# Shaping a minibinder against a TlpA family reductase

A leucine on a β-strand of the target lies amid the site considered here, a surface of nonpolar side chains bordered by loops and charged residues. The target is a TlpA family protein disulfide reductase from Sphaerotilaceae, or possibly one domain of it. All structures and binding effects below are computed, not measured, and may be mistaken.

Target sequence: MDGGRWSLAPARGRPVLLNFWASWCEPCRAEMPSLELLAERHAAAGLEVLAVNFRETDAAIRRFLGVMPVSLPILRDADGGAAKAFGVRMFPTTVAIGRDGRVAWSAVGEADWTGALTRPWIAALLAG

Starting binder: QPYGFPPEGPDAFFAIALFLRALRRRRARRARGEEPSPEEEREYREHRERFLRFARANGLEYVEDQ

Modelled complex:
Amino acid sequence: MDGGRWSLAPARGRPVLLNFWASWCEPCRAEMPSLELLAERHAAAGLEVLAVNFRETDAAIRRFLGVMPVSLPILRDADGGAAKAFGVRMFPTTVAIGRDGRVAWSAVGEADWTGALTRPWIAALLAG
Amino acid sequence: QPYGFPPEGPDAFFAIALFLRALRRRRARRARGEEPSPEEEREYREHRERFLRFARANGLEYVEDQ
């Protein structure tokens, strides 16, 4: 097909959680503290967590952060293109990207990211 | 494919990790009222630039600390 080398297998990256949220989304806000704790607990193991805001302006996000500070790095999906590309249709949705750079799983709806139900998901992601 | 991202290589996720580590260190210094060294500032800018390229490639914009 092509003459160039193309492979992700020999060089493993770090797993990433993309948390899709919006300031008007109460369940998004409700899960944020547990997601921040998850990020802190697993940072040394290489887990990275990014909060992807759905279609809000920089000013609206900053107003929200003035009321509810969020320590996670925030990316803005201004036109909703990233949400569409990852198949995100409800908020919150957390998309896990494995060390191979591919989507490993998606979690639709609010979760307790420090709880027993999510623990095997995180362990599998880190092991991969 | 219309919805496929290019395969994400280790460089893309390495760029995320390096920037986030540099950002955490920068935030800690600011909380202590410390000035970064010229080397620390250059390293931060380099990691940030790679991260911003990753974000743009995926249609995303980083919301800066203010």

The binder has 66 residues, with two helices between an N-terminal loop and a C-terminal tail. The tail runs alongside the target strand bearing that leucine, Leu75. Each step is compared with the reference, the best design so far, which at first is the starting binder.

## The N-terminal loop and the tail

The first step puts leucine in place of both Phe5, in the N-terminal loop, and Ile16, in the first helix, and is predicted to impair binding. In the reference, Phe5 rests on target Phe86, and Ile16 on target Glu48 and Leu50. The variant cannot be placed reliably on the target. Leucine keeps both positions nonpolar while changing their shape, but the loss cannot be assigned to either one.

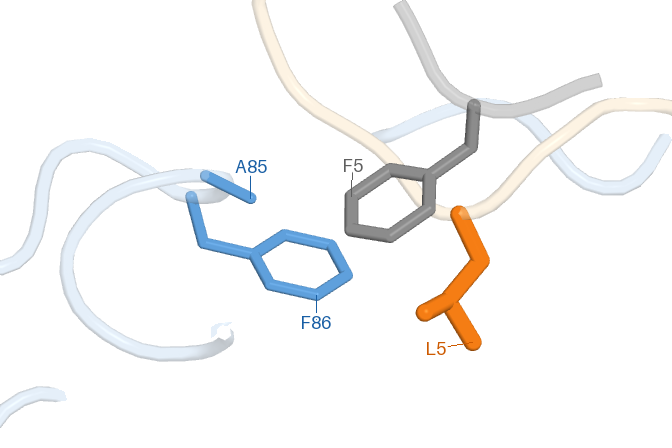
Leucine in place of binder Phe5, near target Ala85 and Phe86, with the old side chain gray, the new one orange and target residues blue. Here and below, any dashes link polar atoms that lie close in one sampled model; a bond that most other predictions lack is treated as absent in the text.

Lysine in place of Glu61, in the tail, is disfavored by the calculation. Glu61 lies against target Arg76, joined to it by a salt bridge and a hydrogen bond between backbones. No dependable pose emerges with lysine, which would presumably turn a charge attraction into a repulsion.

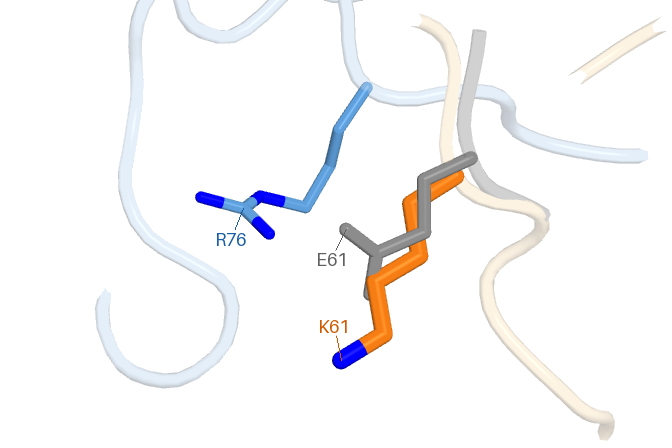
Lysine in place of binder Glu61, beside target Arg76.

Aspartate in place of Glu64, farther along the tail, gives a predicted loss. The backbone of Glu64 hydrogen-bonds to target Arg62, which Asp64 only grazes. The binder also shifts, and its Leu60 leaves target Ala82. Because the lost bond involves the binder's backbone, the shorter side chain may act indirectly, by changing how the tail lies.

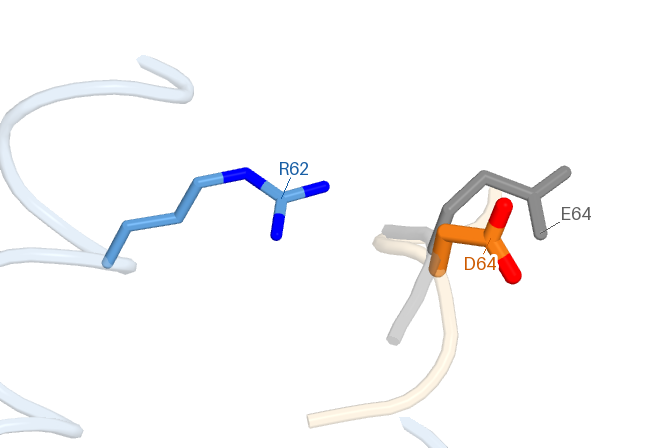
Aspartate in place of binder Glu64, beside target Arg62.

## The first helix

Isoleucine in place of Phe13, together with arginine in place of Ala17, is predicted to be strongly deleterious. In the reference, Phe13 covers target Val16, Ile97 and Gly101, while Ala17 touches target Arg14. The variant has no trustworthy pose, and this step cannot separate the removal of a ring from the addition of a charge.

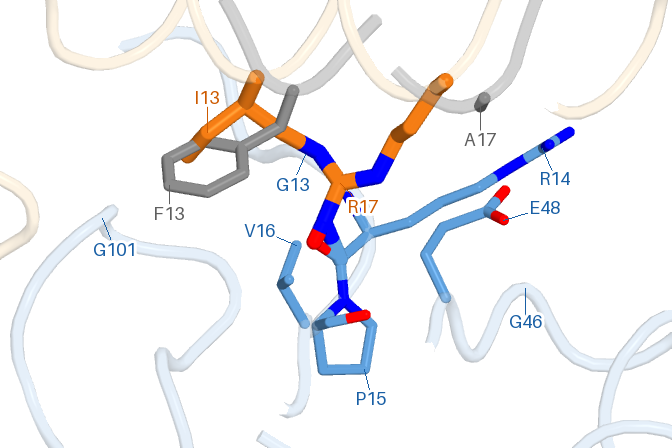
Isoleucine in place of binder Phe13 and arginine in place of Ala17, with target Arg14, Val16, Glu48 and Gly101.

Tyrosine in place of Phe13 is predicted to impair binding. It adds only a hydroxyl, yet the model no longer settles on a pose. The tip of the ring may have no room or partner for that group among target Val16, Ile97 and Gly101.

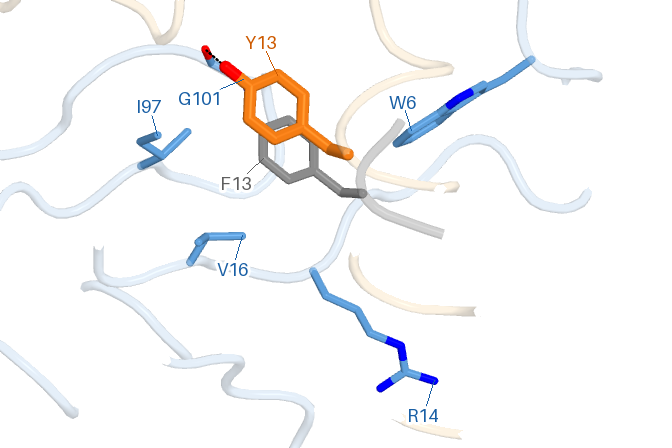
Tyrosine in place of binder Phe13, with target Arg14, Val16, Ile97 and Gly101.

Serine in place of Pro10, with glutamate in place of Phe13, is also disfavored. Pro10, in the loop before the helix, has no consistent target contact in the reference, and the variant's placement is uncertain. A charge against the surface that Phe13 covers could be costly, as could a looser loop.

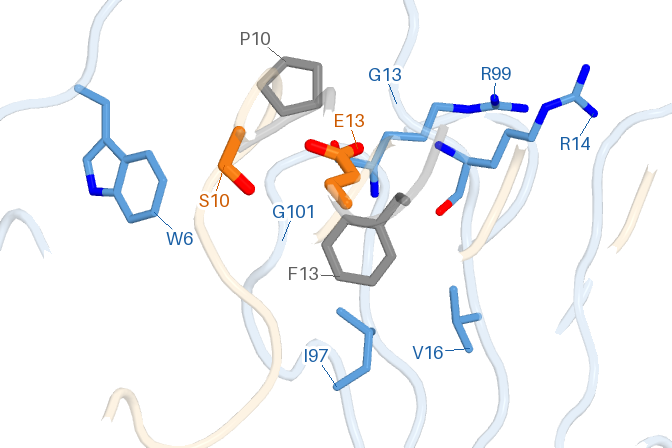
Serine in place of binder Pro10 and glutamate in place of Phe13, with target Arg14, Val16, Ile97 and Arg99.

## The helices and the target's strands

Histidine in place of Ala55, in the second helix, brings a large predicted loss. Alanine only brushes target Leu75, and histidine leaves the binder without a reliable pose. A lightly touching residue does not always have space to grow, and the ring may crowd either Leu75 or the binder itself.

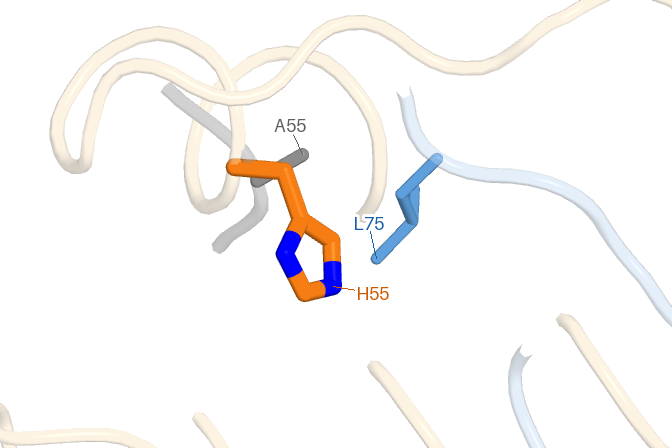
Histidine in place of binder Ala55, near target Leu75.

Phenylalanine in place of Pro6, in the N-terminal loop, with tryptophan in place of Phe54, in the second helix, is predicted to improve binding. Neither original residue touches the target consistently. Phe6 now reaches target Ile97 and Trp54 lies on target Leu50 and Leu75, although binder Leu60 loses target Ala82. The larger rings probably bury more nonpolar surface, but their separate contributions are unknown. Both pass into the new reference.

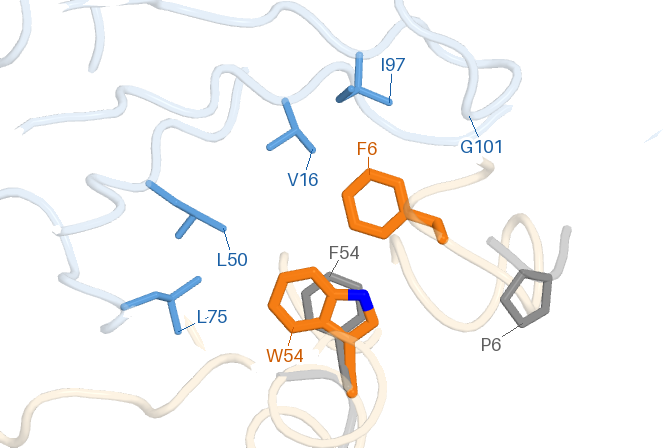
Phenylalanine in place of binder Pro6 and tryptophan in place of Phe54, with target Leu50, Leu75 and Ile97, the old binder overlaid on the new pose.

Arginine in place of Ala17, now made alone, is favored by the calculation. Like alanine, it lies against target Arg14, though this brings like charges together. Elsewhere, binder Pro2 gains contact with target Ala85, and Phe6 with target Gly101. The local contacts do not clearly explain the gain, although nearby target Glu48 may offset the repulsion. Arg17 is kept. Its earlier pairing with Ile13, on a different reference, was evidently a poor guide to its effect here.

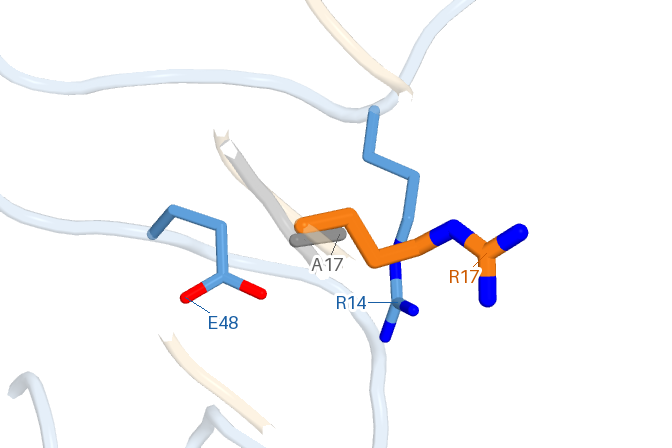
Arginine in place of binder Ala17, with target Arg14 and Glu48.

## The tail along the strand

Isoleucine in place of Val63 is predicted to impair binding severely. It keeps valine's contacts with target Ile61, Ile74 and Arg76, including the backbone hydrogen bond to Ile74, and adds target Arg62. However, binder Glu61 comes close to the like-charged target Asp58, and binder Phe6 moves from target Val16 and Gly101 to Leu18 and Phe86. The extra carbon may disturb the seating of the tail, though the contacts hardly explain so large a loss.

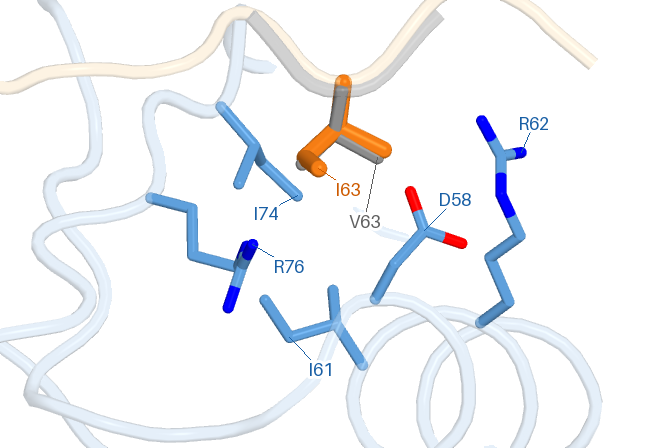
Isoleucine in place of binder Val63, with target Asp58, Ile61, Arg62, Ile74 and Arg76.

Asparagine in place of Leu60 is strongly disfavored. Leucine sits against target Leu75 and Asp77, whereas the variant finds no convincing pose. An amide of similar size is probably a poor substitute for the nonpolar cover that leucine gives Leu75.

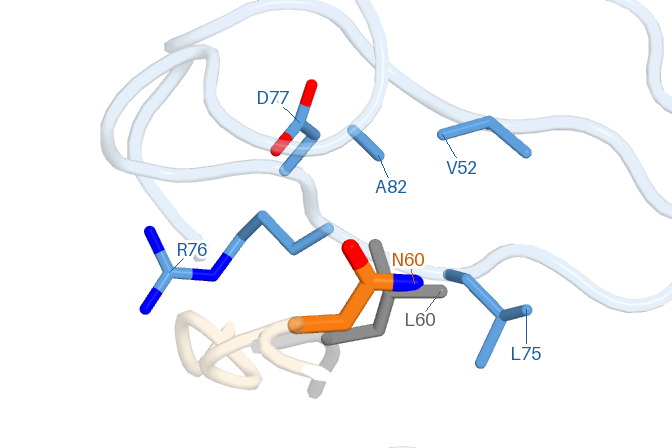
Asparagine in place of binder Leu60, overlaid on the reference pose with target Leu75, Arg76 and Asp77.

With phenylalanine in place of Tyr62, the predicted loss is large. The ring stays on target Leu75 and also reaches target Pro73. Binder Phe6 again trades target Val16 and Gly101 for Leu18 and Phe86, and binder Ile16 loses target Leu50. Tyrosine's hydroxyl has no identified bond to the target, so its apparent importance remains unexplained.

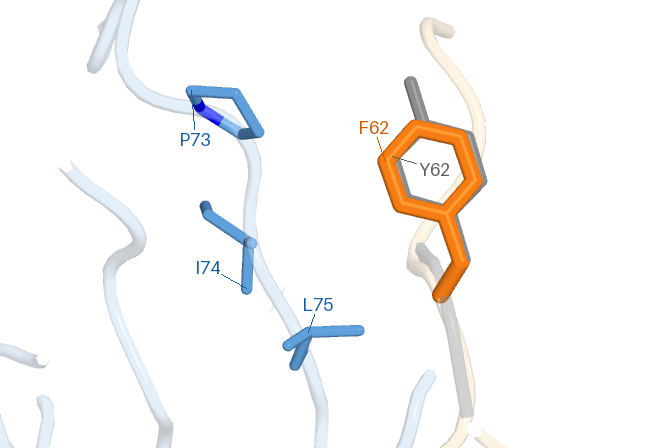
Phenylalanine in place of binder Tyr62, with target Pro73, Ile74 and Leu75.

Glutamate in place of Leu60 is predicted to be highly deleterious. Again there is no dependable pose to set beside leucine's contacts with target Leu75 and Asp77. Repulsion from Asp77 may contribute, but neutral asparagine also fares badly, so lost nonpolar packing is the likelier common cause.

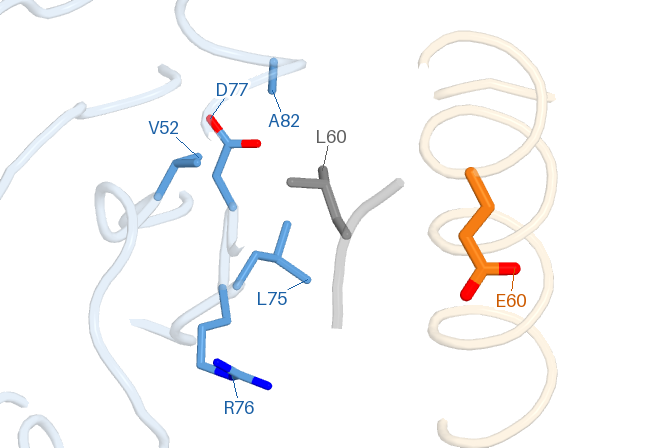
Glutamate in place of binder Leu60, overlaid on the reference pose with target Leu75, Arg76 and Asp77.

## The target's loops and Phe86

Glutamine in place of Phe13 gives a large predicted gain. In the current reference, the ring touches target Gly13, Arg14, Val16, Ile97 and Gly101. Glutamine keeps the Gly13 contact and hydrogen-bonds to the backbone of target Arg14 and Gly98. Binder Ile16 now reaches target Val16, which Phe6 leaves, while Phe6 gains target Phe86 and Phe5 gains target Ala85.

The likely lesson is that a position modelled as nonpolar packing can be better spent on exposed loop backbone. Glutamine's flexible amide can donate hydrogen bonds, which isoleucine and glutamate cannot, and it reaches differently from tyrosine's rigid ring. Those replacements were made on the starting binder, however, so the comparison is loose. Gln13 joins the reference.

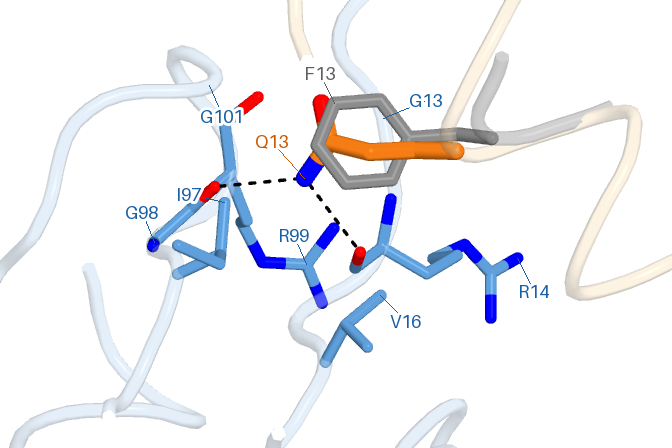
Glutamine in place of binder Phe13, with target Gly13, Arg14, Val16, Ile97 and Gly98.

Methionine in place of Pro2 is predicted to be neutral. Proline touches target Ala85 and Phe86, and methionine retains only Phe86. This end of the loop seems to tolerate some change, and the reference keeps proline.

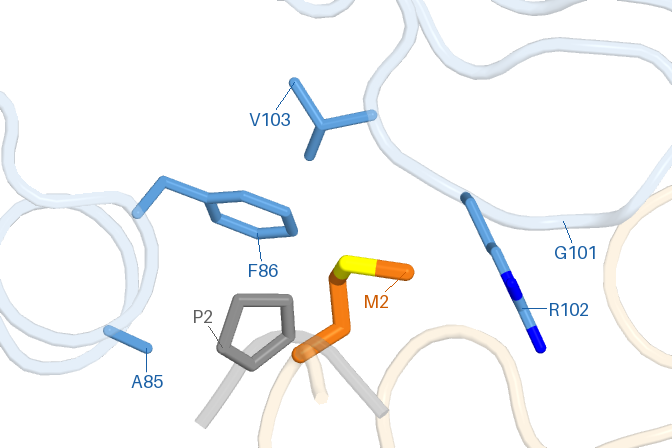
Methionine in place of binder Pro2, with target Ala85 and Phe86.

Tyrosine in place of Phe5 is heavily disfavored by the calculation. Phenylalanine nestles against target Ala82, Ala85 and Phe86, while tyrosine scarcely reaches Phe86. This nonpolar patch probably suits an unsubstituted ring, in keeping with the earlier loss for the variant containing Leu5.

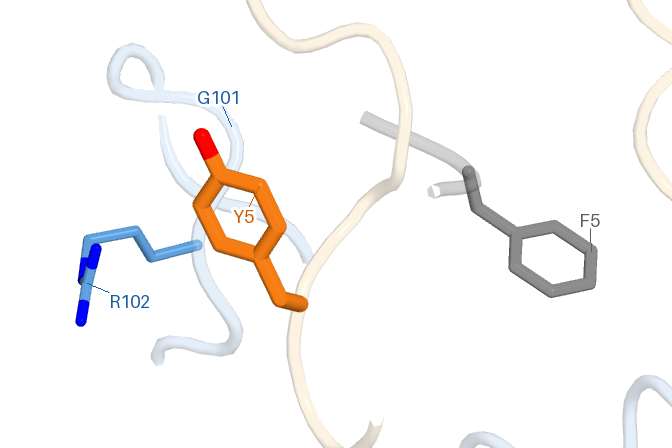
Tyrosine in place of binder Phe5, with target Gly101 and Arg102, the old binder overlaid on the new pose.

Histidine in place of Gln13 is predicted to impair binding. It still touches target Gly13 and bonds to the backbone of Gly98, but merely rests against target Arg14 without the hydrogen bond. Binder Phe6 returns from target Phe86 to Val16, Ile16 loses Val16, and Arg17 loses a hydrogen bond to the backbone of target Ala43. The stiffer ring seems unable to bridge the two loops as glutamine does.

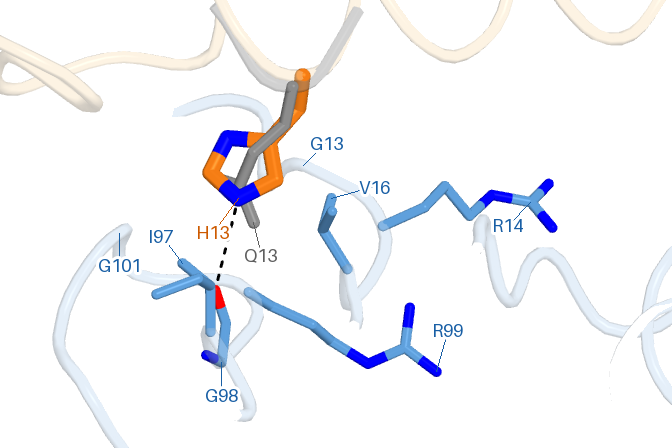
Histidine in place of binder Gln13, with target Gly13, Arg14 and Gly98.

## The second helix

Leucine in place of Phe51 produces a large predicted loss. Phe51 spans target Leu50 and Leu75, and the variant cannot be positioned with confidence. Leucine is nonpolar too, but is probably too small to fill the same space.

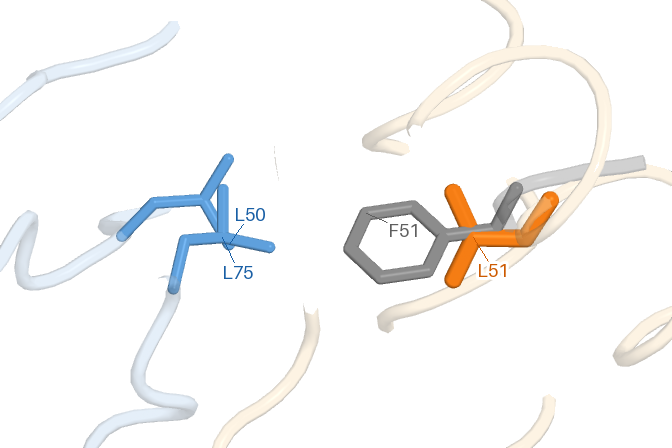
Leucine in place of binder Phe51, overlaid on the reference pose with target Leu50 and Leu75.

## What the target asks of a binder

The best design carries Phe6, Gln13, Arg17 and Trp54. It has a confidently modelled interface and is predicted to bind far better than the starting binder.

Final binder: QPYGFFPEGPDAQFAIRLFLRALRRRRARRARGEEPSPEEEREYREHRERFLRWARANGLEYVEDQ

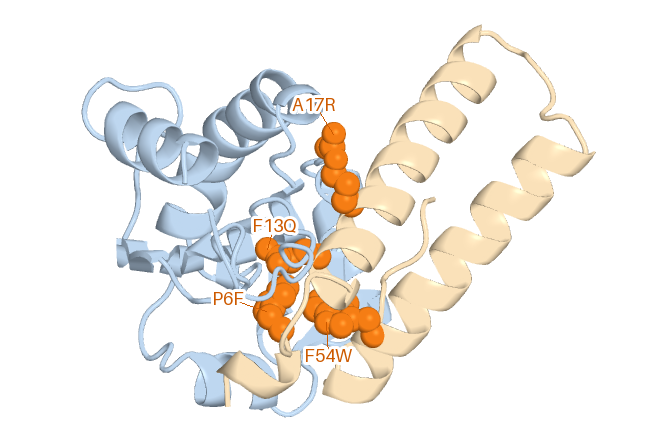
The final complex, with the target pale blue, the binder pale orange and the side chains that differ from the start as orange spheres.

The predictions favor broad nonpolar cover over target Leu50 and Leu75. Binder Phe51 and Trp54 span both, Leu60 and Tyr62 rest on Leu75, and Ile16 and Leu20 on Leu50. Around target Phe86, they favor phenylalanine at binder positions 5 and 6, although Phe6 and Trp54 are supported only as a pair.

At the edges, the calculations prefer well-placed polar groups. Binder Gln13 bonds to the target's loop backbone, and in the final model Arg17 and Arg24 form salt bridges with target Glu48. The tail pairs its backbone with target Ile74 and Arg76, and is best left with glutamate at positions 61 and 64 and valine at 63.

The replacements to avoid, by these predictions, are polar residues at binder position 60, a positive charge at 61, a smaller side chain at 51, a bulky one at 55, and a ring in place of Gln13. Even adding a hydroxyl to Phe5 or removing one from Tyr62 is strongly disfavored, so chemical similarity alone is an unreliable guide on this surface.